Mutational analysis of a nanobody designed against a P-II nitrogen regulator

The target is a P-II family nitrogen regulator from Methylococcus. The site is mostly helical, centred on a stretch that presents both polar and hydrophobic side chains. All structures and binding effects described here are computed, and none was measured.

Target sequence: MKLVTAIISSHKLDEAREALLDIGATGLTVSRILGDGFERHGPRTDDCLLKLEILAAERLADTVVASIIGILGTEAADDARILVFEPEQAVRIRTLEIGDEAIG

Starting nanobody sequence: QVQLQESGGGLVQAGGSLRLSCAASGSIFNIYLLGWYRQAPGKLRELVAAIRSDGDAFYADSVKGRFTISRDNAKNTVYLQMNSLKAEDTAVYYCNALQRVRGFLEDYWGQGTQVTVSS

A model of the two together, with the target as the first chain:
């Protein structure tokens, strides 16, 4: 299982969702990003930066990266970074919280 | 550095077939994913198919069942067999390689080959 992260301009979000769905990726989380130092003094535009986080099965992770590379294209090449993490653990949380019992 | 050379594009009638080829050369170590993308006018570049070094292949739903990606590791060449072509498949097709370099992924692109499907 891999966590794939990317930063995109907000105007690309709809096409990114469509592209990721087209390759079978379903674990997409989107967050708005505030830039350090730049957010203190400059006006913000409606076209802000979004952080995409895609939790994907191991076999799909490379395809998710490939799909994002296509979406980013040359328009964001200098600032675009895709990070791939391997979570140590993933826990699915139901409506009721499930605690751990461990005696070390 | 990885250099990619595409071939096989052209004009074809709907329902027809084409086979695209992409030969990779240069510093081709640690290339773990080869893929085909397409860009139609007014659209972003979308992934069509990708194949890992072990032969595991992925397809966009829009082409699944019609397109087949394959690779020849001895020739460092990737192929896209396109069958049952439709007008919506008209696009510039790009070959792409992902190479792992010092803990980062580097992406390399071919110059593209035009595929035009006439109705």
């Amino acid at each position: 299982m891999k966590l794939v992260t990317a930063i995109i301009s907000s105007h690309k979000l709809d096409e990114a969702r469509e592209a990721l769905l087209d390759i079978g990726a379903t674990g997409l989380t989107v967050s708005r990003i505030l830039g350090d130092g730049f957010e203190r003094h400059g006006p913000r535009t409606d076209d802000c930066l979004l952080k995409l986080e895609i939790l994907a099965a191991e076999r799909l992770a490379d395809t998710v990266v490939a799909s994002i590379i296509g979406i980013l294209g040359t328009e964001a090449a200098d600032d675009a970074r895709i990070l791939v993490f391997e979570p140590e653990q993933a826990v699915r949380i139901r409506t009721l919280e499930i605690g751990d019992e461990a005696i070390g | 550095q990885v250099q990619l050379q595409e071939s096989g594009g052209g004009l074809v009638q709907a329902g027809g077939s084409l086979r695209l080829s992409c030969a990779a050369s240069g510093s081709i170590f640690n290339i773990y994913l080869l893929g085909w993308y397409r860009q139609a006018p007014g659209k972003l570049r979308e992934l069509v198919a990708a194949i890992r070094s072990d032969g595991d292949a992925f397809y966009a739903d829009s082409v699944k069942g019609r397109f087949t990606i394959s690779r020849d590791n001895a020739k460092n060449t990737v192929y896209l067999q396109m069958n049952s072509l439709k007008a919506e498949d008209t696009a510039v097709y790009y070959c792409n390689a992902l190479q792992r370099v010092r803990g980062f992924l580097e992406d390399y692109w071919g110059q593209g080959t035009q595929v035009t499907v006439s109705s």

Numbering is sequential along each chain. The binder's framework supplies much of the starting interface: Tyr37 hydrogen bonds to the backbone of target Ala66, Leu47 rests on target Ala66 and Ser67, Trp109 meets target Ile69, and Asp61 hydrogen bonds to target Asp22. All mutations are in the binder. Each variant is built on and compared with the reference, the best design so far.

Variant 1 changes leucine 33 to valine, tyrosine 59 to phenylalanine, leucine 98 to aspartate and aspartate 107 to lysine. Leu98 and Asp107, in CDR3, lie against target Ile69, Leu33 grazes target Asp62 and Ala66, and Tyr59 has no stable contact. The variant is predicted to engage the target less strongly than the reference. It yields no reliable binding geometry, possibly because Asp98 puts a charge beside a hydrophobic side chain.

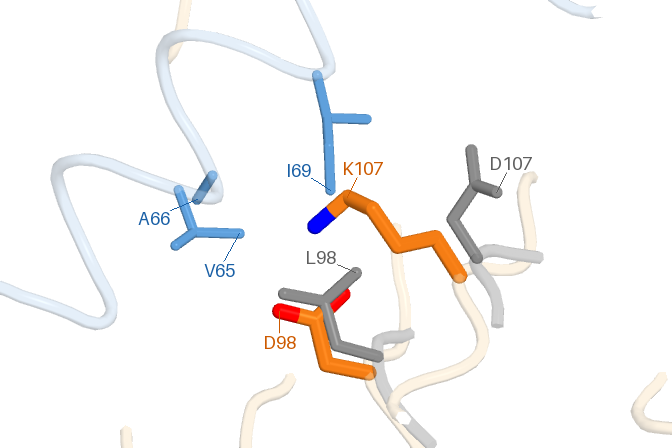
Aspartate 107 to lysine and leucine 98 to aspartate, overlaid on the earlier pose near target Val65, Ala66 and Ile69, with old side chains gray, new ones orange and target residues blue. These views use one predicted model apiece and draw its polar contacts as dashes; the text counts only contacts that most of the models share.

Variant 2 changes tyrosine 32 to threonine, arginine 52 to glutamine, leucine 105 to glutamate and aspartate 107 to threonine. Tyr32 rests on target Asp62, which Arg52 brushes, while Leu105 grazes target Val65 and Asp107 meets target Ile69. With these mutations, predicted binding strengthens, and the variant becomes the reference. Gln52 hydrogen bonds to Asp62, Thr107 stays on Ile69, and binder Trp109 gains target Gly70. Thr32 and Glu105 make no lasting contact, and binder Leu98 loosens from Ile69. The new bond and an uncharged neighbour for Ile69 may both help, but neither is isolated.

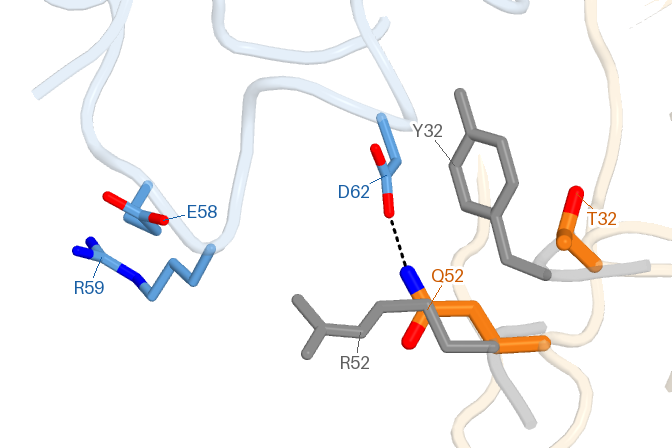
Arginine 52 to glutamine and tyrosine 32 to threonine, with target Glu58, Arg59 and Asp62.

Variant 3 changes leucine 98 to lysine, where the leucine now only skims target Ile69. Its predicted affinity trails that of the reference by a wide margin. No dependable pose emerges, suggesting that even this lightly engaged position tolerates a charge poorly.

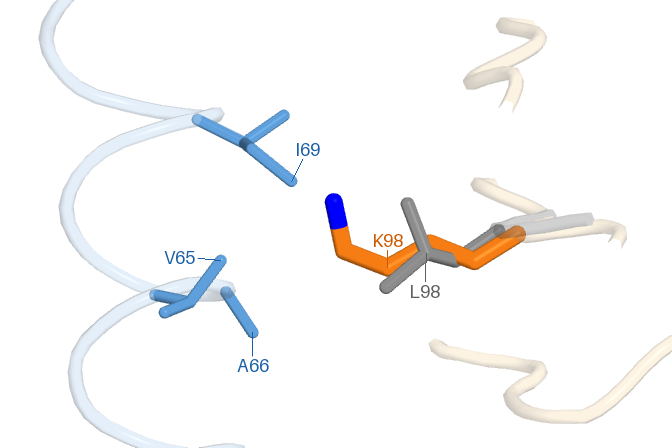
Leucine 98 to lysine, overlaid on the earlier pose near target Val65, Ala66 and Ile69.

Variant 4 changes leucine 33 to isoleucine, phenylalanine 58 to glycine, leucine 98 to phenylalanine and threonine 107 to alanine. Leu33 grazes target Asp62 and Ala66, Phe58 covers target Ile23 and Thr63, and Leu98 and Thr107 border target Ile69. As a result of these mutations, computed affinity decreases sharply. The complex cannot be placed with confidence; trimming side chains at 58 and 107 while enlarging 98 may spoil the fit.

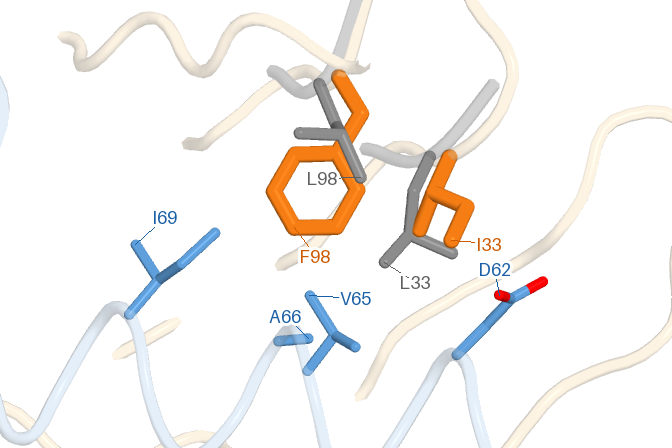
Leucine 98 to phenylalanine and leucine 33 to isoleucine, with target Asp62, Val65, Ala66 and Ile69.

Variant 5 changes isoleucine 31 to threonine, at a CDR1 position with no stable target contact. Predicted binding improves, and the mutation is carried forward. Thr31 also stays clear of the target, so contacts do not explain the gain.

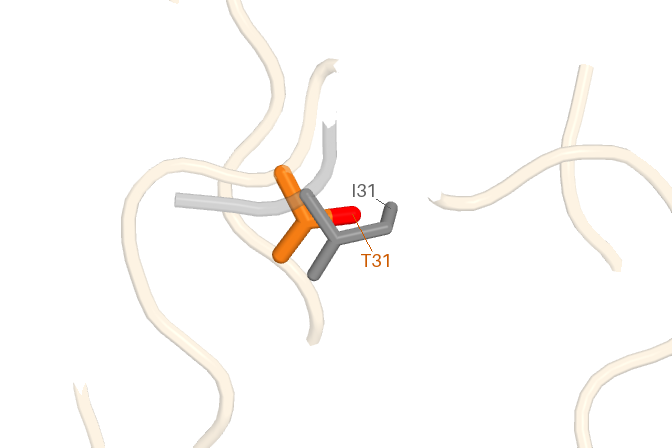
Isoleucine 31 to threonine, with no target residue near enough to draw.

Variant 6 changes threonine 107 to leucine, at the contact with target Ile69. The variant is expected to engage the target less strongly than the reference. Leu107 still lies on Ile69, so greasiness alone appears insufficient, and threonine's smaller size or its hydroxyl may matter.

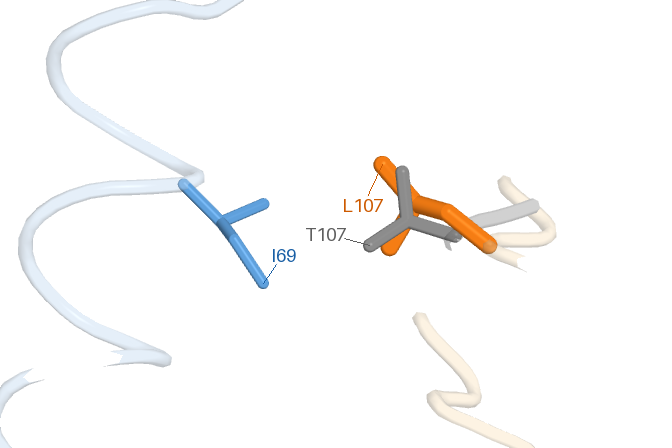
Threonine 107 to leucine, with target Ile69.

Variant 7 changes arginine 100 to lysine, in a part of CDR3 without lasting target contact. With this mutation, modelled binding strengthens, giving a new reference. Lys100 keeps the charge and likewise makes no contact, leaving the cause unclear.

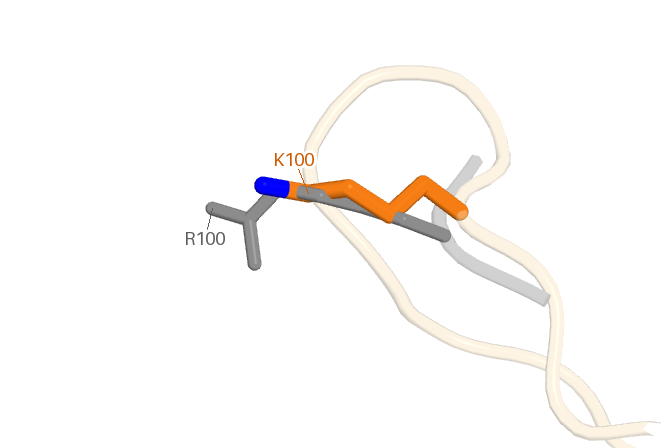
Arginine 100 to lysine, with no target residue near enough to draw.

Variant 8 changes phenylalanine 58 to tyrosine, leucine 98 to valine and phenylalanine 104 to aspartate. Phe58 covers target Ile23 and Thr63, Leu98 skims target Val65 and Ile69, and Phe104 has no stable contact. Predicted affinity falls far below that of the reference. Tyr58 keeps Thr63 and hydrogen bonds to the backbone of target Arg59 but leaves Ile23. Val98 loses Val65, and Asp104 just reaches target Arg81. The polar gains may not repay the lost hydrophobic contact.

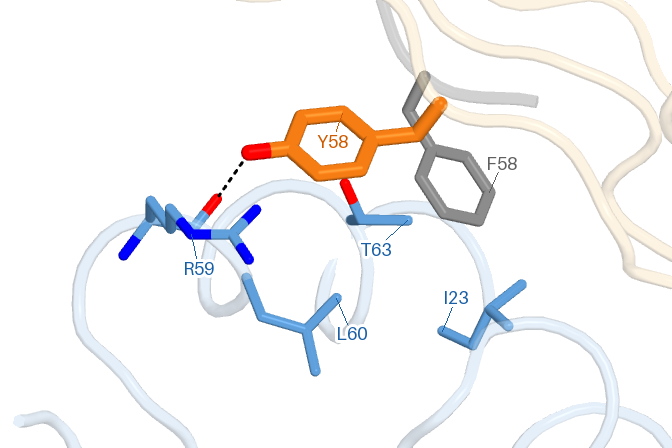
Phenylalanine 58 to tyrosine, with target Ile23, Arg59, Leu60 and Thr63.

Variant 9 changes glutamine 52 to arginine, lysine 100 to arginine, phenylalanine 104 to arginine and threonine 107 to aspartate. Gln52 hydrogen bonds to target Asp62 and Thr107 meets target Ile69, while the others lack stable contacts. As a result, computed affinity decreases steeply. No reliable pose is found, plausibly because the changes at 52, 100 and 107 undo mutations from earlier gains.

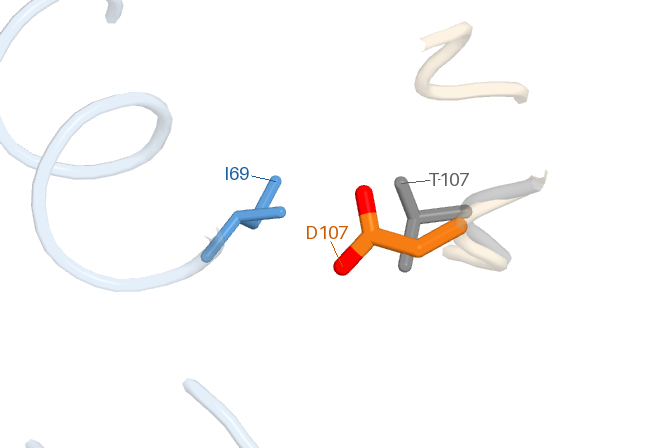
Threonine 107 to aspartate, overlaid on the earlier pose near target Ile69.

Variant 10 changes phenylalanine 58 to aspartate, replacing the CDR2 ring that covers target Ile23 and Thr63. Predicted binding holds about steady, and the reference stays. Asp58 gives up Ile23 but touches and hydrogen bonds to Thr63. Binder Asp61 settles against target Asp22, while binder Gln52 loses its bond to target Asp62. These exchanges seem to cancel.

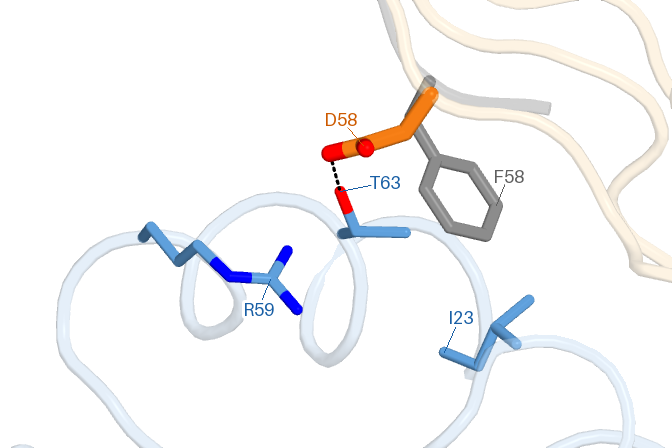
Phenylalanine 58 to aspartate, with target Ile23, Arg59 and Thr63.

Variant 11 changes glutamine 52 to tyrosine, phenylalanine 58 to glutamine and threonine 107 to phenylalanine. The old residues contact target Asp62, Ile23 with Thr63, and Ile69, respectively. The variant is predicted to engage the target much less strongly than the reference. Tyr52 lies against target Arg59 and Asp62, hydrogen bonding to Thr63 and the Arg59 backbone, and Phe107 stays on Ile69. However, Gln58 only grazes Thr63, binder Trp109 loses target Thr74, and binder Glu105 nears Asp62. Lost packing and charge repulsion may outweigh the new bonds.

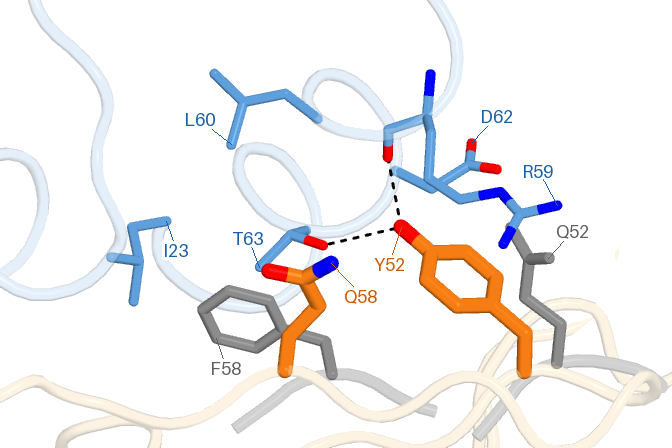
Glutamine 52 to tyrosine and phenylalanine 58 to glutamine, with target Ile23, Arg59, Leu60, Asp62 and Thr63.

Variant 12 changes asparagine 96 to lysine, leucine 98 to isoleucine and threonine 107 to valine. Thr107 rests on target Ile69, which Asn96 and Leu98 brush, and Leu98 also skims target Val65. With these mutations, binding should weaken greatly, according to the prediction. The pose is unresolved, perhaps because Lys96 brings a charge near Ile69, although the subtler shape changes may contribute.

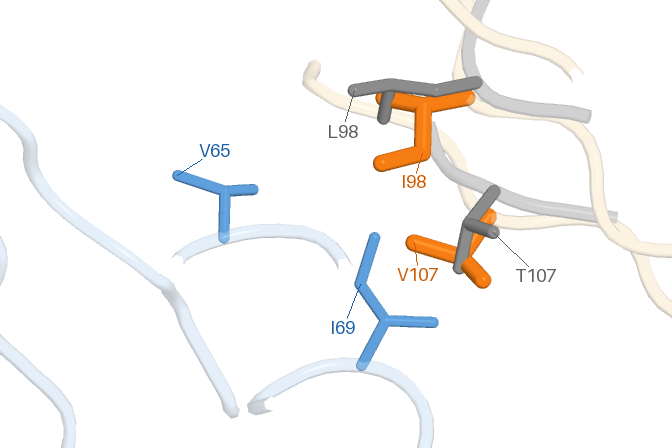
Threonine 107 to valine and leucine 98 to isoleucine, overlaid on the earlier pose near target Val65 and Ile69.

Variant 13 changes phenylalanine 29 to serine, valine 101 to leucine, phenylalanine 104 to arginine and threonine 107 to glycine. Only Thr107 has a stable contact, with target Ile69. Modelled affinity trails far behind that of the reference. None of the new residues engages the target. Binder Leu33 gains target Asp62, but binder Gln52 loses its bond there, Glu105 approaches that like charge, and Trp109 leaves target Gly70. Removing the side chain at 107 may loosen the interface.

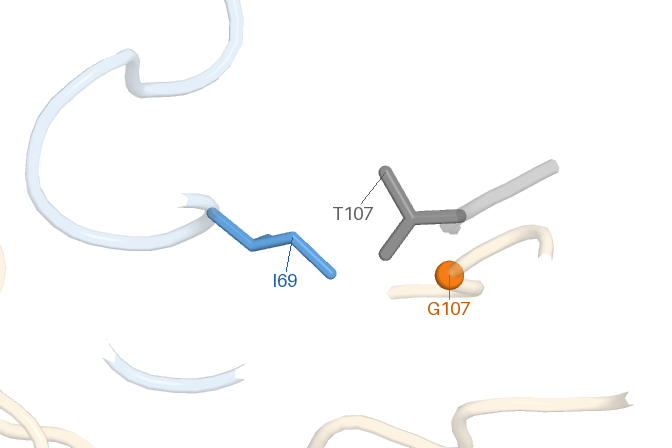
Threonine 107 to glycine, with target Ile69.

Variant 14 changes threonine 107 to arginine, again beside target Ile69. As a result, predicted affinity decreases markedly. No trustworthy pose remains, suggesting that a long, charged side chain fits this hydrophobic spot poorly.

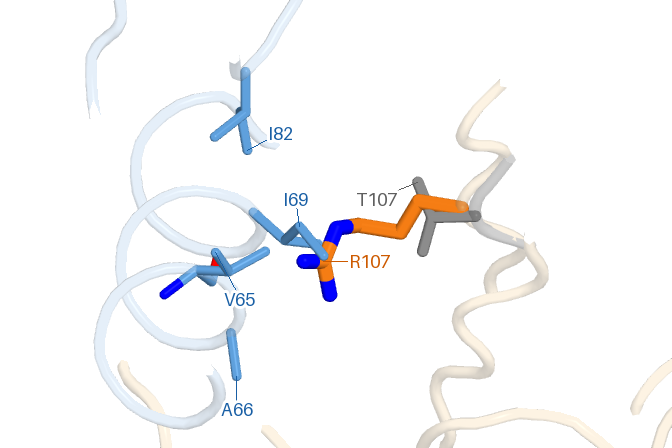
Threonine 107 to arginine, overlaid on the earlier pose near target Val65, Ala66, Ile69 and Ile82.

Variant 15 changes leucine 33 to phenylalanine, glutamine 52 to serine, phenylalanine 58 to glutamine and asparagine 96 to threonine. On the target, Leu33 meets Ala66, Gln52 bonds to Asp62, Phe58 covers Ile23 and Thr63, and Asn96 brushes Ile69. Computed binding deteriorates severely. The binder has no well-defined placement; Phe33 may crowd Ala66, and Ser52 may be too short to reach Asp62.

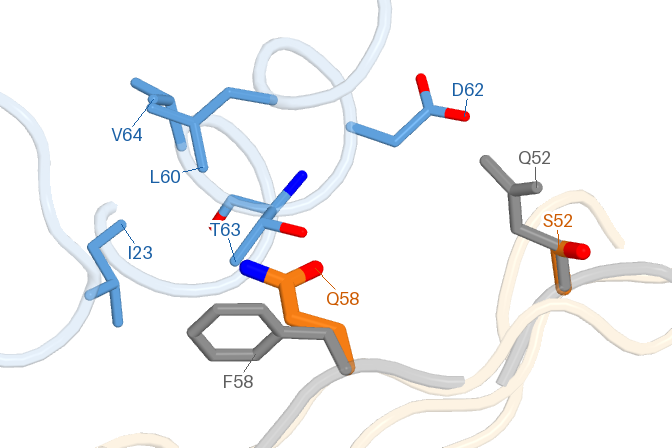
Phenylalanine 58 to glutamine and glutamine 52 to serine, overlaid on the earlier pose near target Ile23, Leu60, Asp62, Thr63 and Val64.

Variant 16 changes leucine 33 to isoleucine, phenylalanine 58 to aspartate and valine 101 to glycine. Leu33 meets target Ala66, Phe58 covers target Ile23 and Thr63, and Val101 has no stable contact. The variant is predicted to engage the target more strongly than the reference and replaces it. Ile33 spans target Asp62, Thr63 and Ala66, Asp58 hydrogen bonds to Thr63, and Gly101 makes no contact. Binder Gln52 switches from Asp62 to the backbone of target Arg59, while binder Thr32 gains Asp62 and Asp61 settles on target Asp22. Asp58 alone is about neutral, so the broader packing of Ile33 may contribute, although Ile33 also appears in the much poorer variant 4 and Gly101 cannot be excluded.

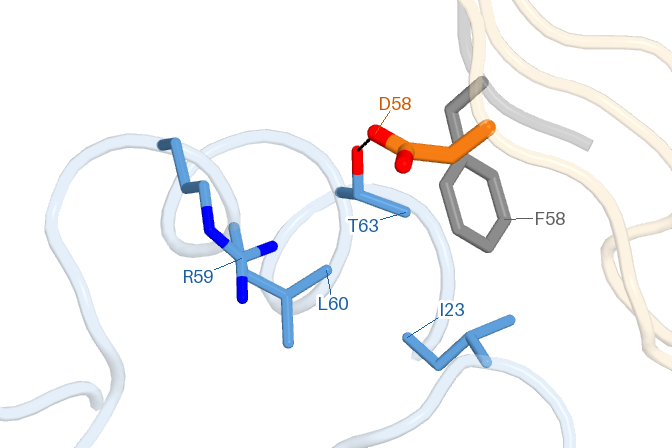
Phenylalanine 58 to aspartate, with target Ile23, Arg59, Leu60 and Thr63.

Variant 16 is the best design overall, with a confidently modelled interface and predicted binding far better than at the start. It retains the mutations of variants 2, 5, 7 and 16.

Final sequence: QVQLQESGGGLVQAGGSLRLSCAASGSIFNTTILGWYRQAPGKLRELVAAIQSDGDADYADSVKGRFTISRDNAKNTVYLQMNSLKAEDTAVYYCNALQKGRGFEETYWGQGTQVTVSS

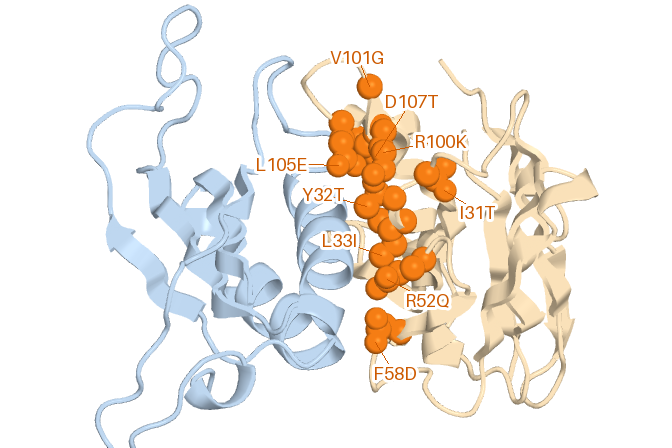
The final complex, with the target pale blue, the binder pale orange and side chains that differ from the start as orange spheres.

The predictions favor a binder that surrounds target Ile69 with Leu98, Thr107 and Trp109, while framework Tyr37 and Leu47, never varied here, cover the helix around target Ala66. Toward target Arg59, Asp62 and Thr63, they favor threonine at 32, aliphatic isoleucine at 33 and modest hydrogen-bonding side chains, glutamine at 52 and aspartate at 58, though these are supported as combinations and phenylalanine at 58 does about as well in a direct comparison. Thr31 and Lys100 are favored without direct contact. The predictions disfavor long, positively charged side chains at 98 and 107, and leucine at 107. Every variant that replaces Leu98 or Thr107 fares worse, and extra hydrogen bonds do not reliably compensate for lost packing.